Interviewer: What surface of the target does this binder cover?

Designer: A patch on a methylated-DNA--[protein]-cysteine S-methyltransferase from Pseudomonadota, formed by helices and neighbouring loops, with hydrophobic side chains flanked by polar and basic ones. All structures and binding effects here are computed, not measured, and may be mistaken.

Interviewer: The target sequence is: MKNSVPTVYFEGPFCNLKIIQKNNTLHYIDFVSQSDALQTTHDQLLKETLKQIRQYLKNADFPFDLPISPQGTEFQHRVWAALQKIPVGKVKTYGELAKELHSSPRAIGNACRRNPIPLIIPCHRVISAQGIGGFAGQTQGSRITIKQQLLHHEGVNPLY

The starting 64-residue minibinder, our current lead, is: MKKIEFFSPEERLRYLRGWANFLYLESKGVENNPSMKKLLAKFNPEDREDYLKIFRKIKKRAAQ

Binder Lys38, in helix 2, hydrogen-bonds to target Asn59. Does Lys38→Gln give better affinity?

Designer: No, predicted affinity is about equal. Glutamine only grazes target Lys58 and Asn59, so the original hydrogen bond seems dispensable. The current lead stays.

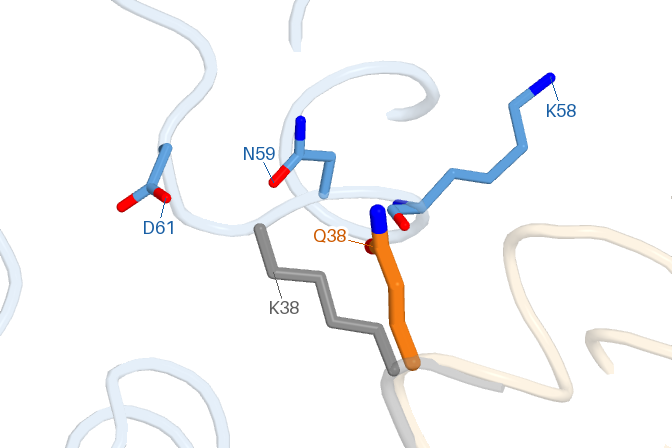
Lys38→Gln beside target Lys58 and Asn59, with the old side chain gray, the new one orange and target residues blue. The close-ups each come from a single predicted structure, whose polar contacts are dashed; the text counts only contacts that most of the models share.

Interviewer: Binder Glu26, in helix 1, forms salt bridges with target Arg54 and Lys58. Does Glu26→Val make a better or worse binder?

Designer: A worse one, by prediction, with no reliable placement on the target. Valine cannot pair with those positive charges, which probably explains it.

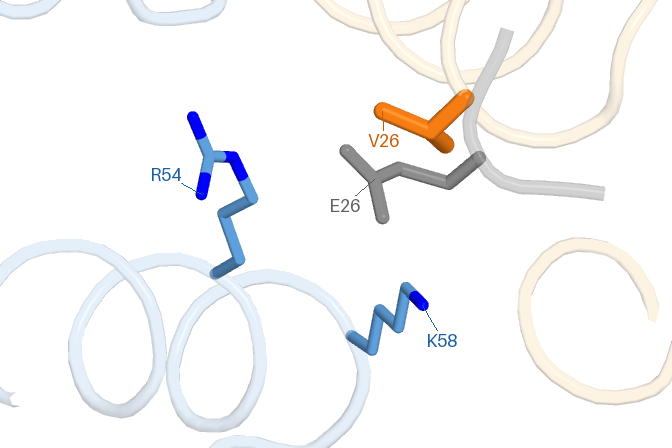
Glu26→Val beside target Arg54 and Lys58.

Interviewer: Binder Ile4 rests on target His152, Phe22 lies against target Pro13 and Leu57, and Lys38 bonds to Asn59. What happens with Ile4→Val + Phe22→Asn + Lys38→Gln?

Designer: Predicted binding deteriorates, and the pose becomes uncertain. Gln38 is tolerated alone, so I suspect the others, especially polar asparagine on a hydrophobic patch, but this variant cannot separate them.

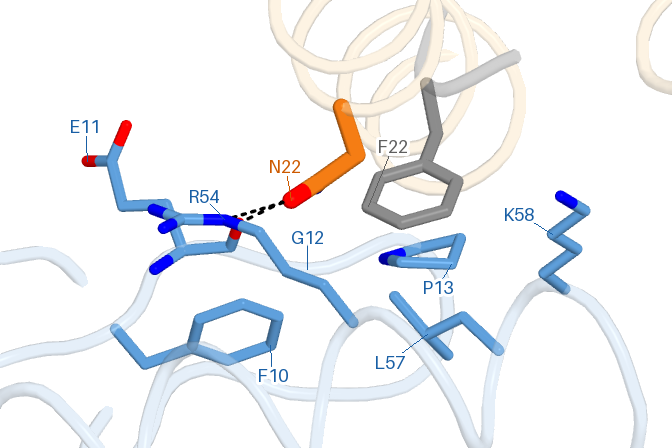
Phe22→Asn near target Pro13 and Leu57.

Interviewer: In the binder's opening loop, Glu5 brushes target His152, Asn157 and Leu159, while Phe7 contacts Gln148 and Leu159. Binder Glu11, in helix 1, skims target Thr145, Gln148 and Gln149. What is Glu5→Val + Phe7→Leu + Glu11→Trp likely to do?

Designer: Diminish predicted binding. No dependable pose emerges. Losing the phenylalanine ring or adding bulk at position 11 could contribute, but neither is isolated.

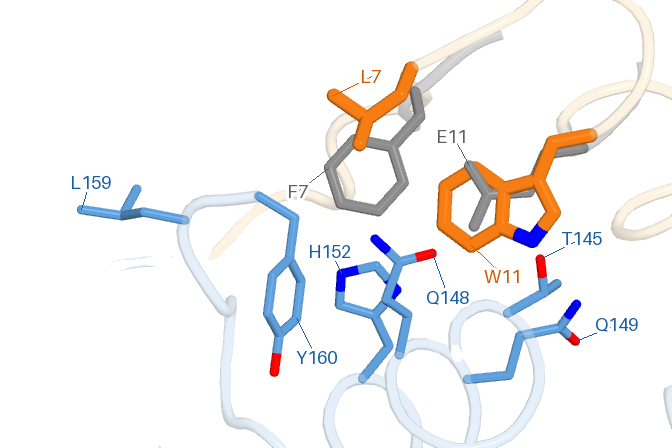
Glu11→Trp and Phe7→Leu near target Thr145, Gln148, Gln149 and Leu159.

Interviewer: Does Glu11→Arg alone, at that same light contact, retain, exceed or fall short of the current lead's binding?

Designer: It falls far short in the prediction, without a settled pose. Glutamate's slight contacts don't explain so large a loss; perhaps the position dislikes bulk or positive charge.

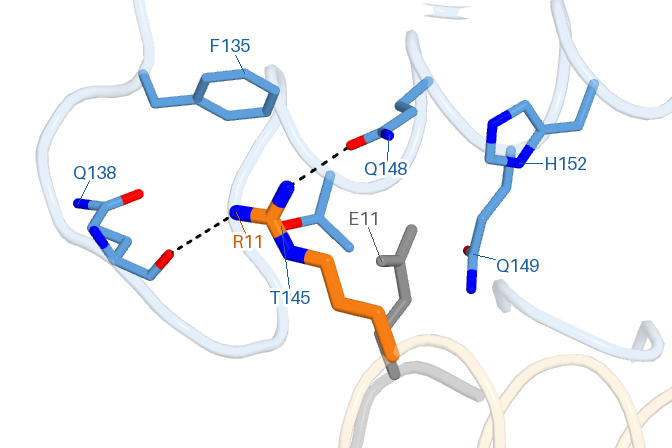
Glu11→Arg near target Thr145, Gln148 and Gln149.

Interviewer: Binder Lys42, in helix 2, hydrogen-bonds to the backbone of target His153. Does replacing it, along with the Phe7 ring and salt-bridging Glu26, in Phe7→Arg + Glu26→Gln + Lys42→Arg improve affinity?

Designer: No, predicted affinity is poorer and the placement doubtful. Neutralising Glu26 and putting a charge in place of an aromatic ring are both plausible causes.

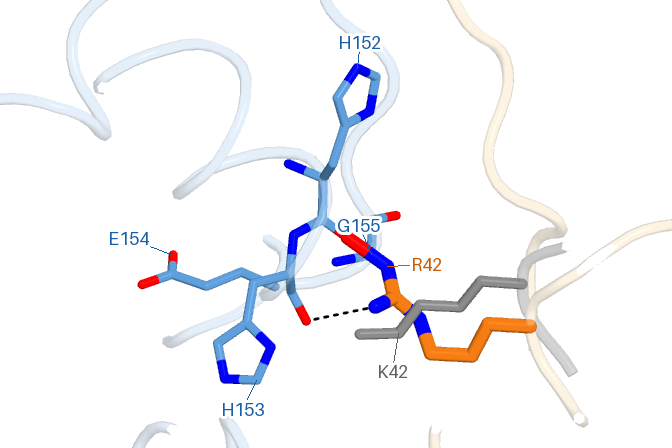
Lys42→Arg near target His152 and His153.

Interviewer: Binder Gly18, in helix 1, only just reaches target Pro13. Is Gly18→Asp better or worse?

Designer: Far worse, as modelled, with no trustworthy pose. Glycine probably lets the helix approach closely, whereas aspartate brings bulk and charge up against a nonpolar ring.

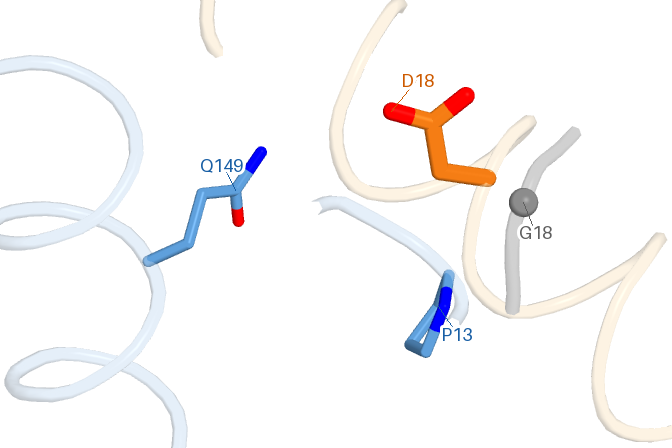
Gly18→Asp near target Pro13 and Gln149.

Interviewer: Binder Tyr15, in helix 1, leans on target Gln149, while Glu5 and Phe7 lie by Leu159. What happens with Glu5→Lys + Phe7→Lys + Tyr15→Lys?

Designer: Predicted binding deteriorates sharply, and the binder finds no clear position. Together these mutations strip away aromatic surface and add positive charge; either could be responsible.

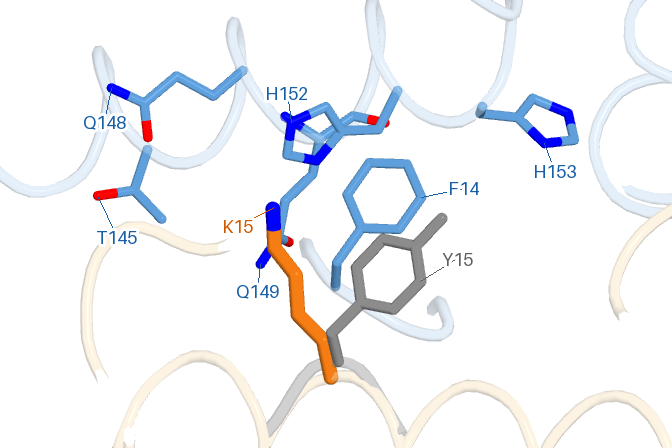
Tyr15→Lys, laid onto the earlier design's pose, near target Phe14, Gln149 and His152.

Interviewer: What is Lys42→Tyr likely to do, given that lysine's bond to the target His153 backbone?

Designer: Likely nothing, the prediction says. Tyrosine settles against target Gly155, perhaps making up for the lost hydrogen bond. We keep Lys42.

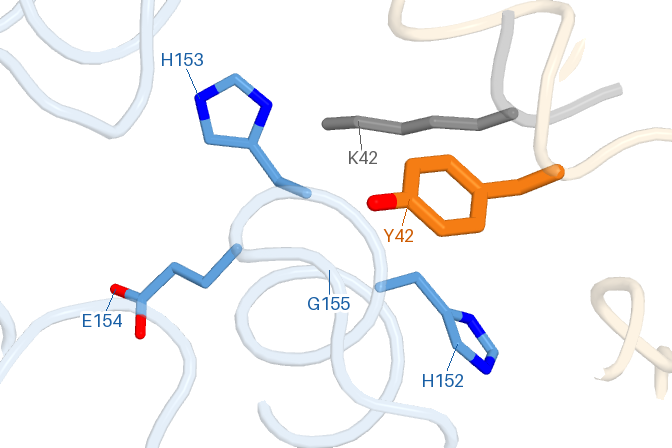
Lys42→Tyr near target His153 and Gly155.

Interviewer: Binder Phe22, in helix 1, covers target Pro13 and Leu57. Does Phe22→Glu retain, exceed or fall short of the current lead's binding?

Designer: It is predicted to fall far short, with the pose unresolved. Burying a carboxylate against hydrophobic residues would cost it its water and offer little in return.

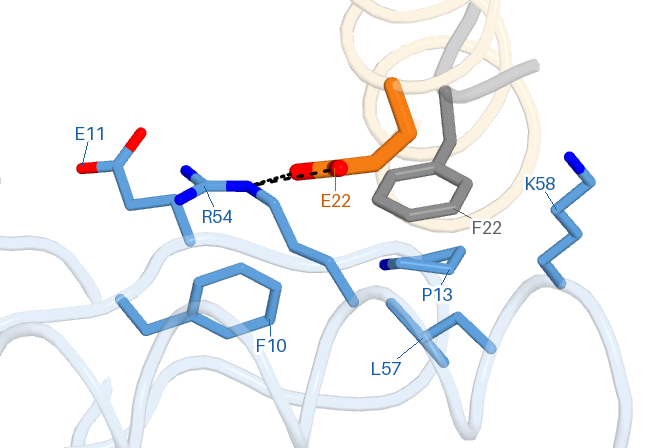
Phe22→Glu near target Pro13 and Leu57.

Interviewer: Back to binder Glu26 and its salt bridges. Does Glu26→Arg give better affinity?

Designer: No, poorer predicted affinity, and no convincing pose. Arginine would face the like charges of target Arg54 and Lys58. With the valine result, that suggests this spot wants an acid.

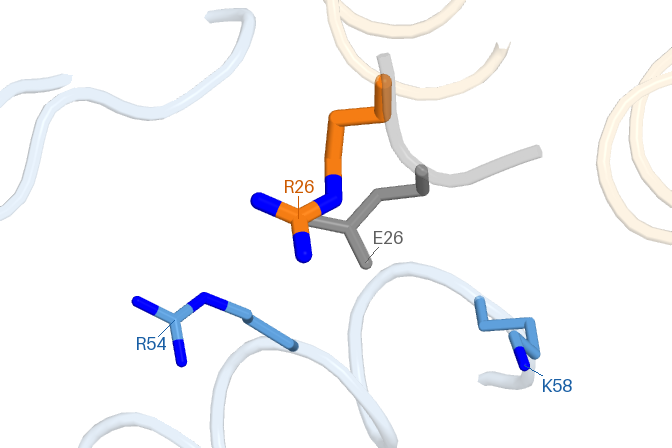
Glu26→Arg beside target Arg54 and Lys58.

Interviewer: Is Phe22→Met, again over target Pro13 and Leu57, better or worse?

Designer: Neither; predicted binding stays comparable. Methionine keeps both contacts and reaches target Phe10 and Arg54. The pose shifts: binder Arg14 meets target Pro13 and Phe14, and Tyr15 moves from Gln149 to Pro13, while Trp19 loses Phe14 and Glu26 loses its bridge to Arg54. Hydrophobicity seems to matter more here than aromaticity. The starting design remains the current lead.

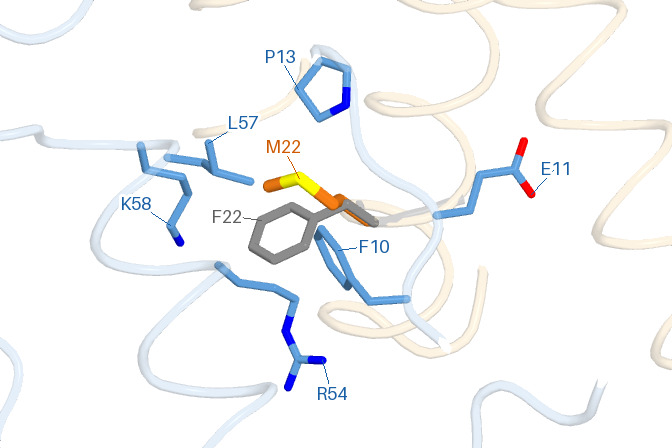
Phe22→Met near target Phe10, Pro13, Arg54 and Leu57, with the old binder laid onto the new pose.

Interviewer: Binder Glu5 makes only glancing contact with target His152, Asn157 and Leu159. What happens with Glu5→Trp?

Designer: Predicted binding improves, making this the current lead. Tryptophan lies against target Gln148, Leu151, Val156, Asn157 and Pro158, its broad ring probably covering surface that glutamate leaves unused. The pose shifts too. Binder Ile4 reaches target Gly131, Phe7 reaches Gln149 and Glu11 hydrogen-bonds to Thr145, though Ser35 loses its bond to the Lys58 backbone.

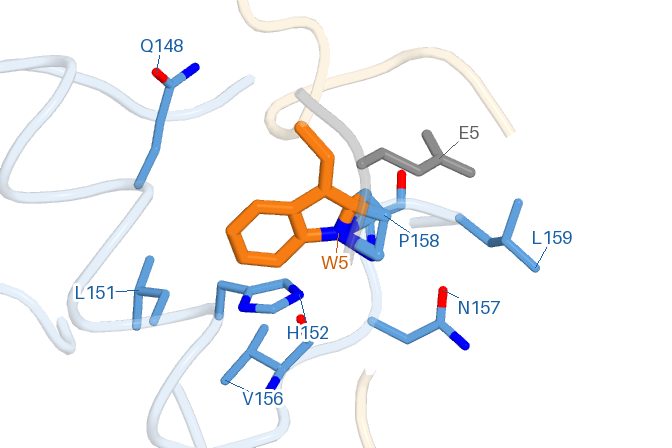
Glu5→Trp near target Gln148, Leu151, Val156 and Pro158, with the old binder laid onto the new pose.

Interviewer: With Trp5 in place, binder Glu26 still bridges target Arg54 and Lys58. What is Glu26→Lys likely to do?

Designer: Greatly diminish predicted binding, leaving no credible pose. As with arginine, attraction presumably turns into repulsion.

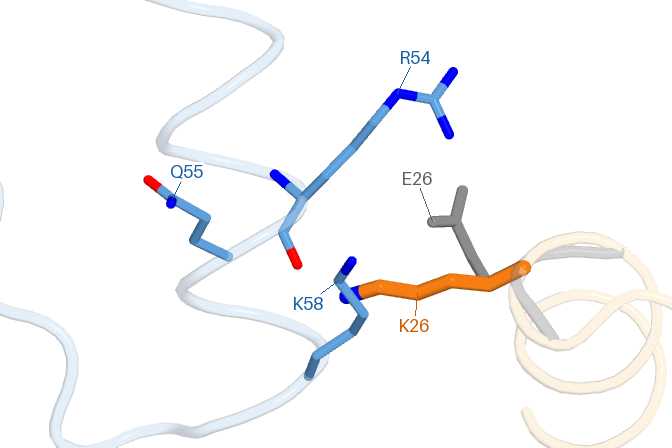
Glu26→Lys, laid onto the earlier design's pose, beside target Arg54 and Lys58.

Interviewer: Binder Lys38 now simply rests against target Asn59. Does Lys38→Arg retain, exceed or fall short of the current lead's binding?

Designer: It exceeds it in the prediction and is carried forward. Arginine keeps the Asn59 contact and hydrogen-bonds to the backbone of target Lys58, although binder Ile4 leaves Gly131. Its long reach and guanidinium group probably allow a bond that neither lysine nor glutamine makes.

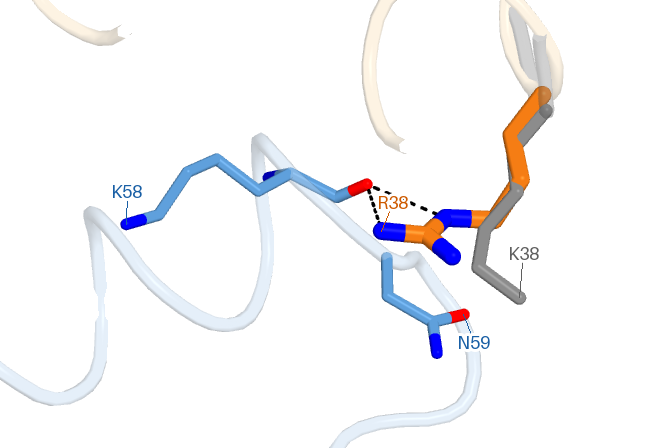
Lys38→Arg beside target Lys58 and Asn59.

Interviewer: Binder Ser35, in helix 2, touches target Lys58, while Lys2 and Leu40 have no lasting target contact. Does Lys2→Ala + Ser35→Ala + Leu40→Met give better affinity?

Designer: Yes, better predicted affinity, so all three join the current lead. Ala35 still touches Lys58, and the other two remain off the interface, so contacts don't explain the gain. Alanine may steady the helix, but no single mutation can be credited.

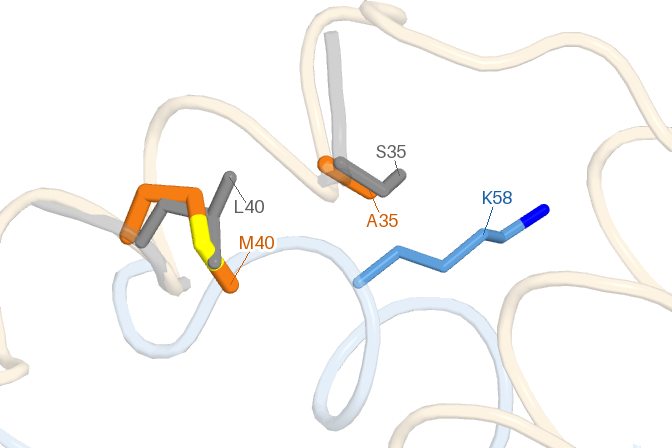
Ser35→Ala and Leu40→Met, shown with target Lys58.

Interviewer: Binder Gly18 still has just a faint contact with target Pro13. Is Gly18→Arg better or worse?

Designer: Worse, by prediction. Arginine lies along target Pro13 and hydrogen-bonds to Asn16 and the Gly12 backbone, but the pose shifts. Binder Ile4 gains target Gln149 and His152, while Trp5 loses Gln148 and Leu151, and Glu11 loses its bond to Thr145. As with aspartate, a side chain here seems to disturb the fit, so glycine stays.

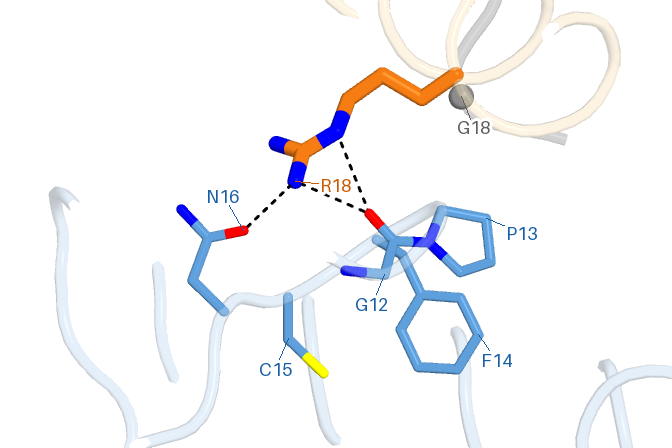
Gly18→Arg near target Gly12, Pro13 and Asn16.

Interviewer: Which design comes out best overall?

Designer: The one carrying Lys2→Ala + Glu5→Trp + Ser35→Ala + Lys38→Arg + Leu40→Met. It is predicted to bind far better than the start, with a confidently modelled interface.

Its sequence is: MAKIWFFSPEERLRYLRGWANFLYLESKGVENNPAMKRLMAKFNPEDREDYLKIFRKIKKRAAQ

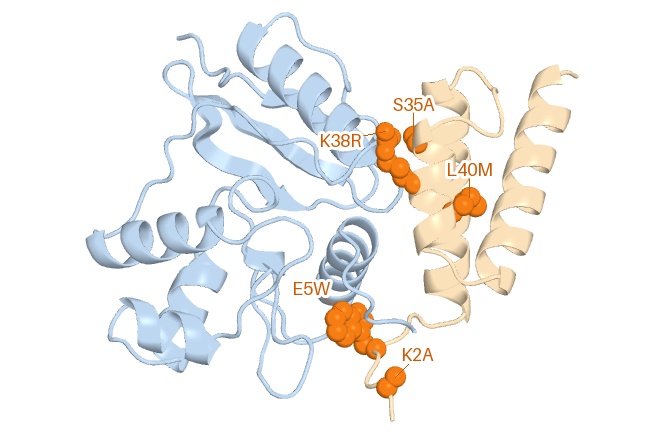
The whole final complex, with the target pale blue, the binder pale orange and side chains that differ from the start as orange spheres.

Interviewer: What does this target want from a binder?

Designer: The predictions favor a hydrophobic centre, with binder Trp19 over target Pro13, Phe14, Leu57 and His153, phenylalanine or methionine at 22, and glycine at 18 leaving room. At one edge, they favor glutamate at 26 facing target Arg54 and Lys58, and arginine at 38 reaching the Lys58 backbone.

At the other edge they favor aromatics. In the best design, binder Trp5 meets target Ile132, Gln148 and Leu151, Phe7 meets Gln148 and Gln149, and Tyr15 meets Phe14, Gln149 and His152, though Phe7 and Tyr15 are only ever changed in combinations. Binder Glu11 bonds to target Thr145, and position 42 accepts lysine or tyrosine. Binder Phe43 also contacts target His152, and Asn44 and Asp47 contact Tyr160, but those positions are untested.

The predictions argue against losing the acid at 26, placing charge at 22, putting arginine at 11, or crowding position 18, even with a side chain that makes new hydrogen bonds.